# A nanobody against a polymerase beta nucleotidyltransferase domain

The surface covered by this nanobody combined an acidic helix, the loop and strand that follow it, and a neighboring patch of hydrophobic side chains. It belonged to a polymerase beta nucleotidyltransferase domain-containing protein from a candidate bacterial phylum. All structures and outcomes here were computed, so they are forecasts of binding and not measurements.

Target sequence: MTDKEMKKRIKQIIFRHLPPKEYQVFLYGSRVTGKAWQWSDYDVGIMGKKPVPTMTLVEIEDDLENSDLPVMVEVVDFYKVGESFKQLALQKVESWN

Starting nanobody: QVQLVESGGGLVQAGDSLRLACAASGITSLIRKYGWFRQAPGKEREYIARISRRGRKTYYADSVKGRYTISRDNAKNTAYLQMNSLKPEDTANYYCAARDYLSSPRSDDLFDYWGQGTQVTVSS

A model of the two together, with the target as the first chain:
Amino acid sequence: MTDKEMKKRIKQIIFRHLPPKEYQVFLYGSRVTGKAWQWSDYDVGIMGKKPVPTMTLVEIEDDLENSDLPVMVEVVDFYKVGESFKQLALQKVESWN
Amino acid sequence: QVQLVESGGGLVQAGDSLRLACAASGITSLIRKYGWFRQAPGKEREYIARISRRGRKTYYADSVKGRYTISRDNAKNTAYLQMNSLKPEDTANYYCAARDYLSSPRSDDLFDYWGQGTQVTVSS
Repeated sequence: MTDKEMKKRIKQIIFRHLPPKEYQVFLYGSRVTGKAWQWSDYDVGIMGKKPVPTMTLVEIEDDLENSDLPVMVEVVDFYKVGESFKQLALQKVESWN
Repeated sequence: QVQLVESGGGLVQAGDSLRLACAASGITSLIRKYGWFRQAPGKEREYIARISRRGRKTYYADSVKGRYTISRDNAKNTAYLQMNSLKPEDTANYYCAARDYLSSPRSDDLFDYWGQGTQVTVSS
């Protein structure tokens, strides 16, 4: 499975749970900064005007885990993160909607 | 909201096996992943293994791949690290870590909760 195919599958799973009009979804972390190596899973951020419900995050990650993806995907709700983490992570992102 | 306690460390001979356990308490139903780290004296902490919520996905550092197995028993709220074919260079303090869905990430660290560690010493 190629990187493009993995991204497409991850997007499909996430957007089944989150309306793209209400939430921005983006790739961040080492896969975007060029530092992707031995720790590199997909780090996916979500940002909306309200927090993602906790059980929605659980359902998204359970669906990702139960999929045929050969990698781990970590989904983080940026509504809740600390300001310094947000500023660092948002320096470089790949928007998915 | 989560407390982690490691156990199972000790002194062993090269080639031996050990199984570490990490018992979680507190609000454990929302733990999303566990990880294991180790730190030898005078060295930086090494991230060695991670397991997903349902246990279907795992990660291992190259230094331990093929020799170590991470697992979890969600009914017991416990993660395990099975360590086989141990070498003197595996001597370290081993730390369990966890992340839940309730904590806000403060840095790019992968984990929110840490145990106090358990010592593994492998003699030649």

Residues are numbered sequentially along each chain, without an antibody numbering scheme. Every edit was made in the binder and compared with the parent sequence, meaning the best design up to that trial.

## CDR3 beside target Lys80

Trial 1 made p.Ser104Thr, at a serine that hydrogen-bonded to the backbone of target Lys80. Predicted affinity was essentially unchanged, and the edit was not kept. Threonine preserved the bond and added contact with target Val81, while binder Arg32 lost its salt bridge to target Glu74.

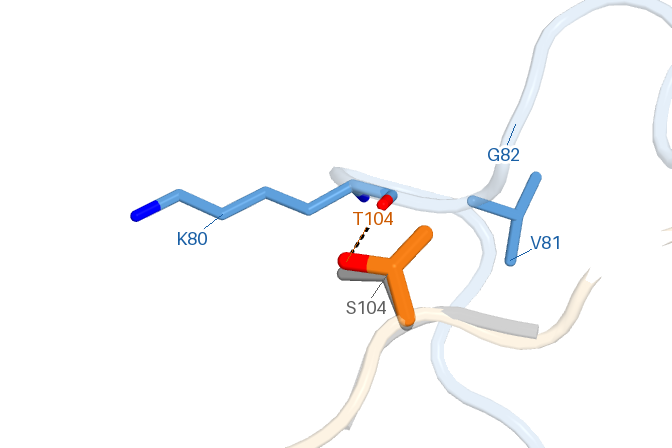
The p.Ser104Thr site beside target Lys80, Val81 and Gly82, with the old side chain gray, the new one orange and target residues blue. Only one of the repeated predictions is pictured each time, with dashes for its possible hydrogen bonds; a bond that most other predictions lack is treated as absent in the text.

## CDR2 along the acidic helix and adjoining loop

Trial 2, p.Lys57Phe, replaced a lysine that lay against target Met72 and hydrogen-bonded to the backbone of target Glu65 and Leu69. The modelled interaction got stronger, and Phe57 entered the parent sequence. The ring gave up those bonds but rested on target Glu65, Pro70, Val71 and Met72, while neighboring binder Arg56 gained bonds to the target backbone. This largely nonpolar patch probably suited a broad ring better than a flexible, charged chain.

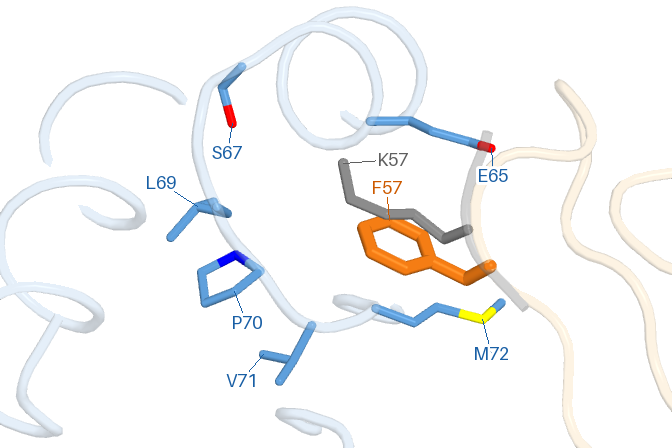
The p.Lys57Phe edit with target Glu65, Ser67 and Leu69 through Met72.

In trial 3, p.Ser52Arg changed a serine that hydrogen-bonded to target Glu65 and touched Met72. The variant ranked far lower and was dropped. Arginine kept only the Met72 contact, and binder Lys33, Arg50 and Arg54 each lost a salt bridge. Although the surface was acidic, the long side chain apparently had too little room and disturbed its neighbors.

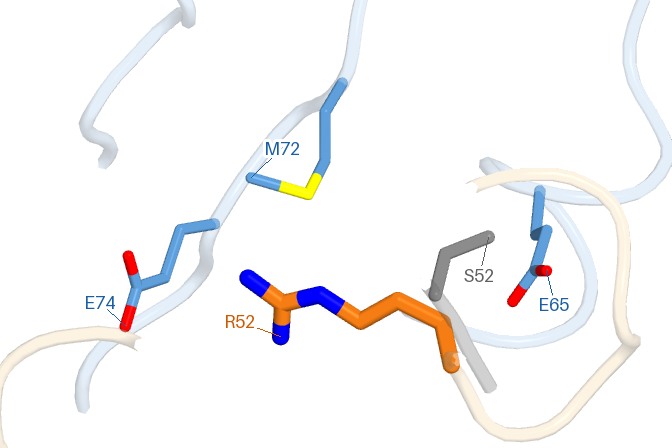
The p.Ser52Arg edit near target Glu65, Met72 and Glu74.

Binder Arg50 formed a salt bridge with target Asp41 and leaned on Met72 before trial 4 introduced p.Arg50Ile. The calculation disfavored the edit, so arginine stayed. Isoleucine touched target Trp39 instead, and binder Arg32 and Arg99 gained salt bridges to target Glu74. These evidently did not replace what a long, positive side chain had supplied.

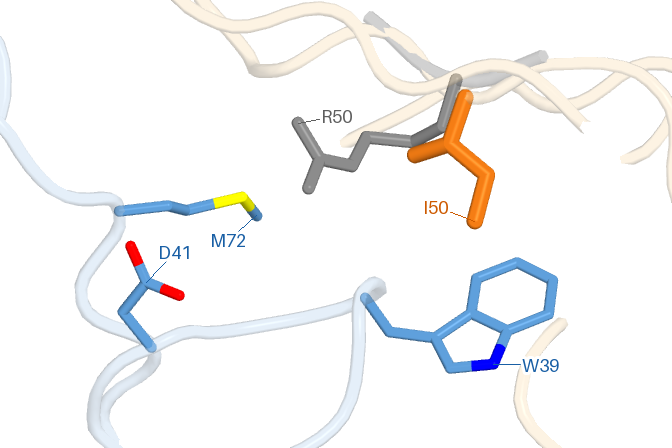
The p.Arg50Ile edit with target Trp39, Asp41 and Met72.

Trial 5 tested p.Arg53Trp, where arginine was paired with target Asp62. This design was predicted to bind much more weakly and was set aside. Tryptophan hydrogen-bonded to Asp62 and lay against target Glu65, but the salt bridge was gone, as were the contacts of binder Leu30 with target Thr54 and binder Arg50 with target Met72. Lost charge and added bulk may both have mattered.

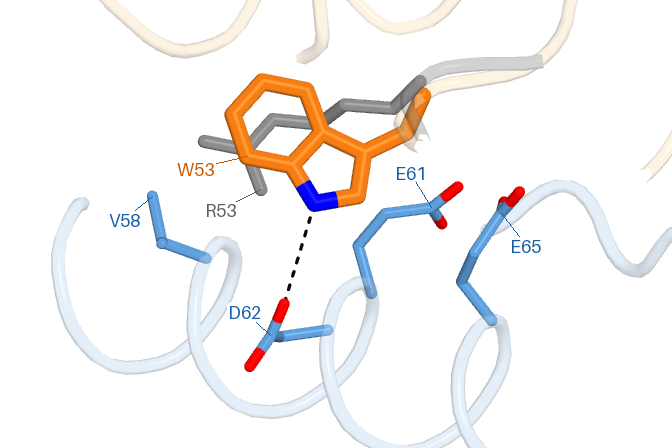
The p.Arg53Trp edit facing target Val58, Glu61, Asp62 and Glu65.

Trial 6 put a smaller ring, p.Arg53His, in place of the same partner of target Asp62. Predicted affinity decreased, and Arg53 remained. Histidine also made a hydrogen bond to Asp62 but, being mostly uncharged, no salt bridge. Both substitutions suggested that charge mattered here.

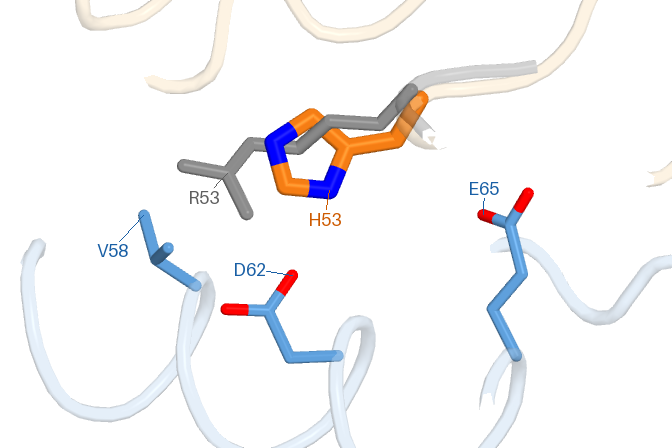
The p.Arg53His edit facing target Val58, Asp62 and Glu65.

## The CDR3 and CDR2 contacts with target backbone

Trial 7, p.Pro105Ala, trimmed a proline that touched target Val81 and shared a backbone-to-backbone hydrogen bond with Gly82. The ranking hardly moved, and proline was retained. Alanine still reached Val81 but lacked the bond, suggesting that neither the ring nor that bond was essential.

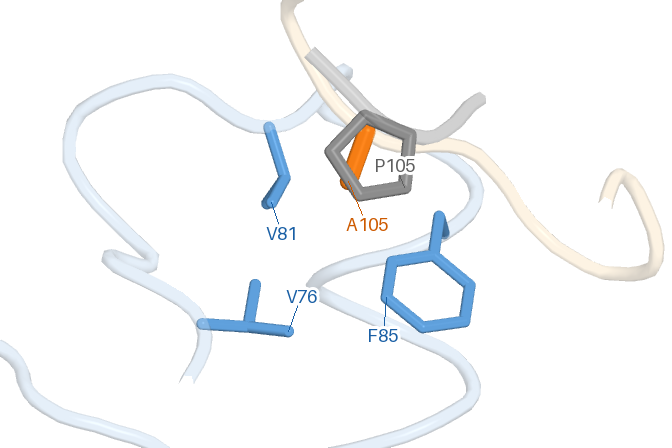
The p.Pro105Ala edit beside target Val76, Val81 and Phe85.

In trial 8, p.Arg56Lys altered a residue that rested on target Glu65, bonded to it through its own backbone, and hydrogen-bonded to the backbone of target Glu65, Ser67 and Leu69. The calculation showed no preference, so the parent sequence stood. Lysine reproduced all these contacts, presumably because either long, positive side chain could reach the target's carbonyl oxygens.

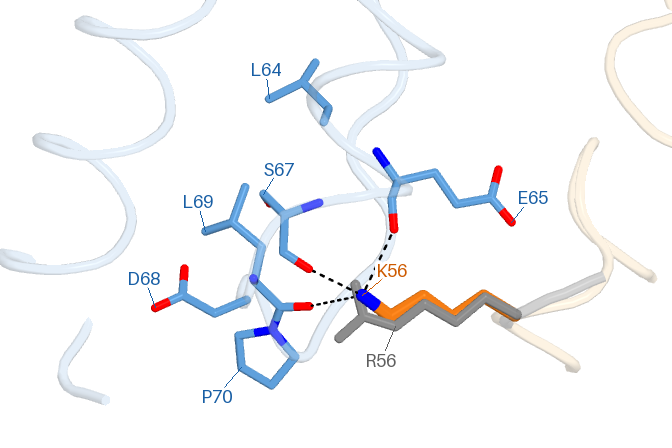
The p.Arg56Lys edit with target Leu64, Glu65 and Ser67 through Pro70.

Trial 9 returned to the proline at target Val81 and Gly82 with p.Pro105Met. The modelled interaction was about as strong as before, and the edit was not adopted. Methionine held the Gly82 bond, which needs no particular side chain, but lost Val81, while binder Ser107 gained contact with target Phe85.

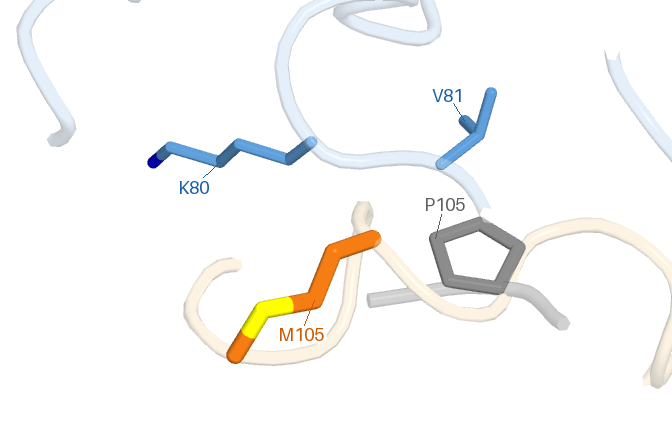
The p.Pro105Met edit near target Lys80 and Val81, with the old binder laid onto the new pose.

Trial 10 made p.Arg106Gln at an arginine that only grazed target Ser84 and Phe85. The variant was predicted to bind more tightly and became the parent sequence. Glutamine lightly brushed those residues and target Lys80, Val81 and Gly82, while binder Ser104 lost its bond to Lys80. These contacts did not explain the gain, though removing a positive charge near Lys80 may have helped.

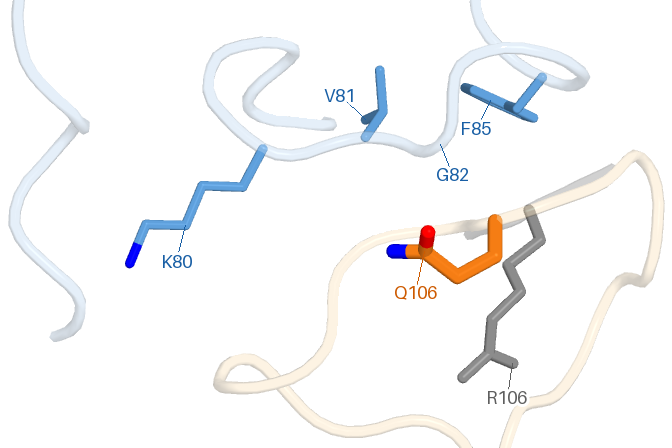
The p.Arg106Gln edit with target Lys80, Val81, Gly82 and Phe85.

In trial 11, p.Phe57Gln removed the ring covering target Glu65, Pro70, Val71 and Met72. Predicted affinity fell sharply, and Phe57 stayed. Glutamine touched Glu65 and Met72 and bonded to the Val71 backbone, but no longer covered Pro70, and binder Arg56 lost its bonds to target Ser67 and Leu69. As with lysine, polar bonding seemed a poor substitute for the ring's packing.

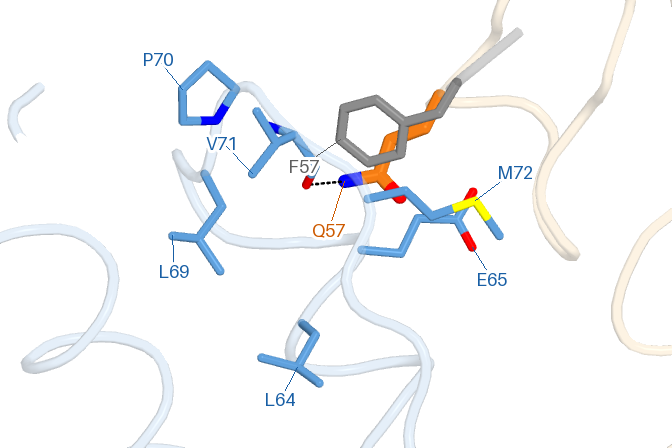
The p.Phe57Gln edit with target Leu64, Glu65 and Leu69 through Met72.

Trial 12, p.Ser104Gly, removed a side chain that now simply rested on target Lys80. The design ranked level with the parent sequence, which was kept. Glycine made only glancing contact with target Lys80 and Val81, so the serine had probably contributed little.

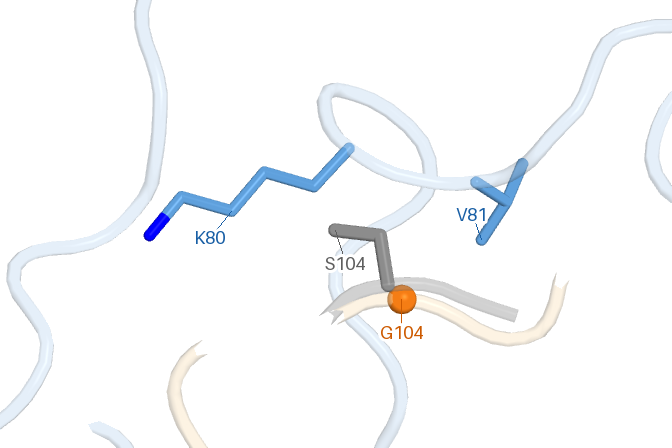
The p.Ser104Gly edit beside target Lys80 and Val81.

## Across the CDR2 and CDR3 faces

Trial 13 combined p.Arg54Lys, p.Phe57Lys, p.Gln106Asp and p.Asp112Ser. Binder Arg54 had a salt bridge to target Asp62, a backbone bond to Glu65 and contact with Glu65 and Asn66. Phe57 covered the patch around target Pro70, Gln106 skimmed the loop around target Gly82, and Asp112 had no steady partner. The combination ranked lower and was discarded. Lys54 kept the salt bridge and Asp106 made only slight contact, while Lys57 traded packing on target Pro70 and Val71 for backbone bonds. Losing the ring was a plausible cause, but was not isolated here.

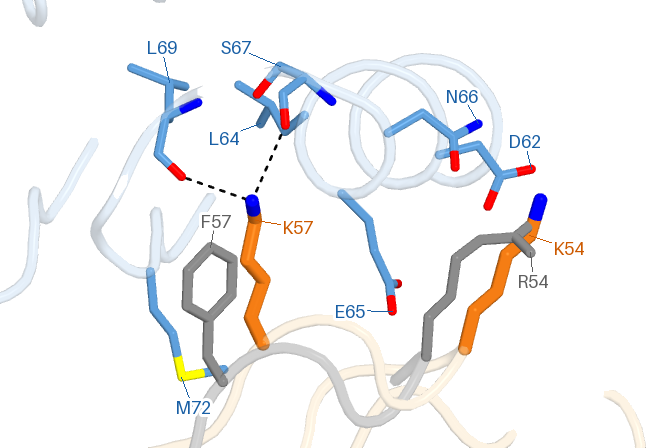
The p.Phe57Lys and p.Arg54Lys edits with target Asp62, Leu64 through Ser67, Leu69 and Met72.

Trial 14 grouped p.Arg53Ser, p.Arg54Lys, p.Phe57Lys and p.Ser104Thr. Both arginines had paired with target Asp62, the phenylalanine had covered the Pro70 patch, and the serine had touched target Lys80. The calculation strongly disfavored this set, and none of it was kept. No reliable binding pose emerged, so new contacts could not be assigned. Removing the Arg53 charge and Phe57 ring together may have cost too much.

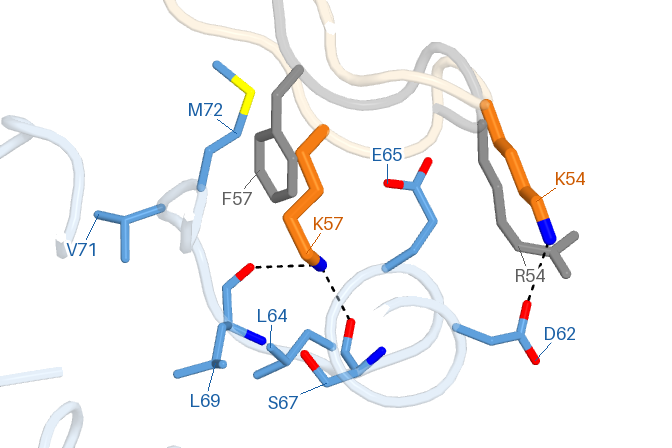
The p.Phe57Lys and p.Arg54Lys edits near target Asp62, Leu64, Glu65, Ser67, Leu69, Val71 and Met72.

Trial 15 made p.Pro105Arg, with the proline now lying on target Val76, Val81 and Phe85 and bonded to Gly82. Predicted affinity held steady, leaving the parent sequence in place. Arginine retained all but the Val76 contact, probably using the nonpolar part of its chain, which again pointed to a tolerant position.

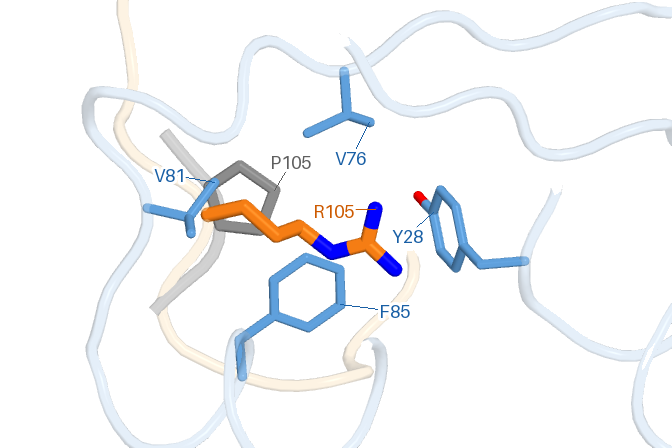
The p.Pro105Arg edit with target Tyr28, Val76, Val81 and Phe85.

Trial 16 brought together p.Arg50His, p.Arg54His, p.Tyr101Trp and p.Asp108Phe. The arginines had paired with target Asp41 and Asp62, respectively. Binder Tyr101 had rested on target Leu57, Val58 and Glu61, hydrogen-bonding to the last, and Asp108 had grazed target Phe85 and Leu88. The modelled interaction got weaker, and the set was dropped. Both salt bridges disappeared, though His54 hydrogen-bonded to Asp62. Trp101 kept the packing without the bond, and Phe108 spread over target Tyr28, Gly29, Phe85, Leu88 and Ala89. Losing Arg50 may have outweighed that new surface, in line with trial 4, but the effects could not be separated.

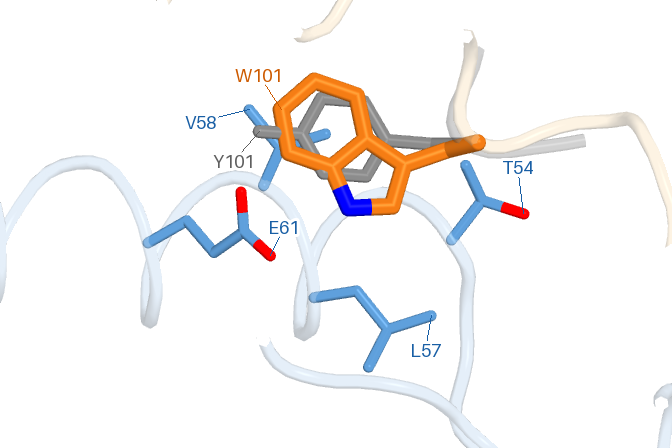
The p.Tyr101Trp edit against target Thr54, Leu57, Val58 and Glu61.

Trial 17 joined p.Arg54Leu, p.Tyr101Phe, p.Ser104Gly and p.Asp112Ser. These replaced a salt-bridge partner of target Asp62, the tyrosine bonded to target Glu61, the serine on target Lys80 and an aspartate without steady contacts. Predicted affinity increased, and all four edits passed into the parent sequence. Leu54 lay against target Asp62 and Glu65 and kept its backbone bond, Phe101 preserved the packing on the helix, and binder Gln106 gained a bond to the target Lys80 backbone. Gly104 made little contact and Ser112 none that lasted. No single edit could be credited, but the Arg54 charge and Tyr101 hydroxyl appeared dispensable in this combination.

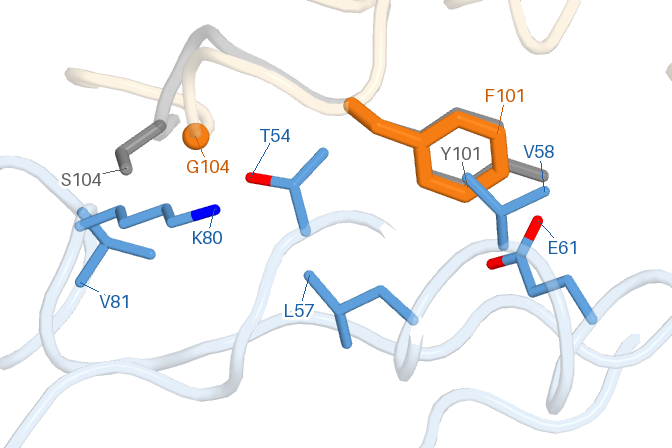
The p.Tyr101Phe and p.Ser104Gly edits with target Thr54, Leu57, Val58, Glu61, Lys80 and Val81.

Trial 18 applied p.Leu54Ser, p.Phe57Val, p.Gly104Asp and p.Ser107Asp. The leucine had rested on target Asp62 and Glu65 and the phenylalanine on the Pro70 patch, while the glycine and serine had brushed target Lys80 and Phe85, respectively. The variant ranked far lower and was not kept. Its pose was too uncertain to read contacts from. Shrinking two packing residues while adding negative charge against an acidic target could account for this.

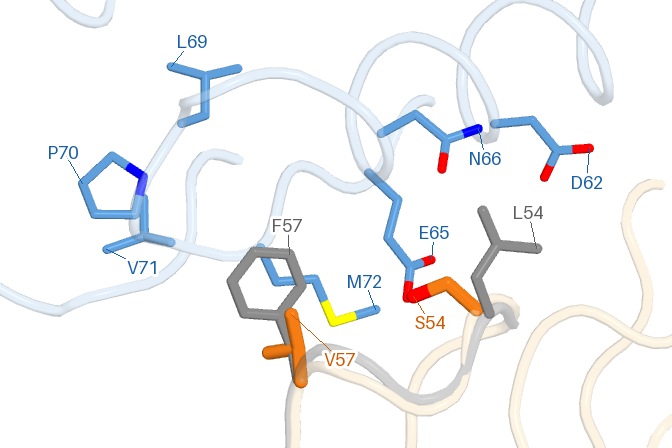
The p.Phe57Val and p.Leu54Ser edits near target Asp62, Glu65, Asn66 and Leu69 through Met72, with the variant laid onto the earlier design's pose.

## What the target surface asks of a binder

The best design came from trial 17 and carried p.Arg54Leu, p.Lys57Phe, p.Tyr101Phe, p.Ser104Gly, p.Arg106Gln and p.Asp112Ser. It ranked far higher than the starting nanobody, and its interface was predicted with confidence.

Final nanobody: QVQLVESGGGLVQAGDSLRLACAASGITSLIRKYGWFRQAPGKEREYIARISRLGRFTYYADSVKGRYTISRDNAKNTAYLQMNSLKPEDTANYYCAARDFLSGPQSDDLFSYWGQGTQVTVSS

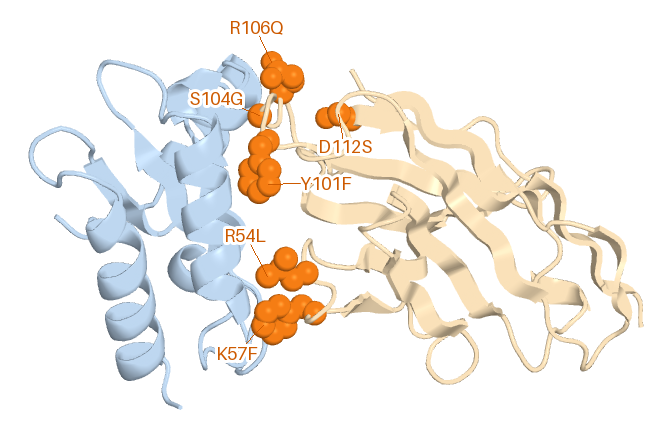
The whole final complex, with the target pale blue, the binder pale orange and side chains that differ from the start shown as orange spheres.

The predictions favored phenylalanine at binder position 57 over target Pro70, Val71 and Met72, a small serine at 52 bonded to target Glu65, and arginines at 50 and 53 paired with target Asp41 and Asp62. Either arginine or lysine served at 56, and glutamine was preferred to arginine at 106.

The best model also placed a leucine at 54 and an aromatic ring at 101 against the acidic helix. Binder Arg32 and Lys33 paired with target Glu61 and Glu74, although neither was ever edited. Positions 104 and 105 tolerated every single edit tried.

The calculations argued against a polar replacement for Phe57, a long side chain at 52, and loss of positive charge at 50 or 53. Even on this acidic surface, they favored positive charge only at particular sites, with hydrophobic packing between them.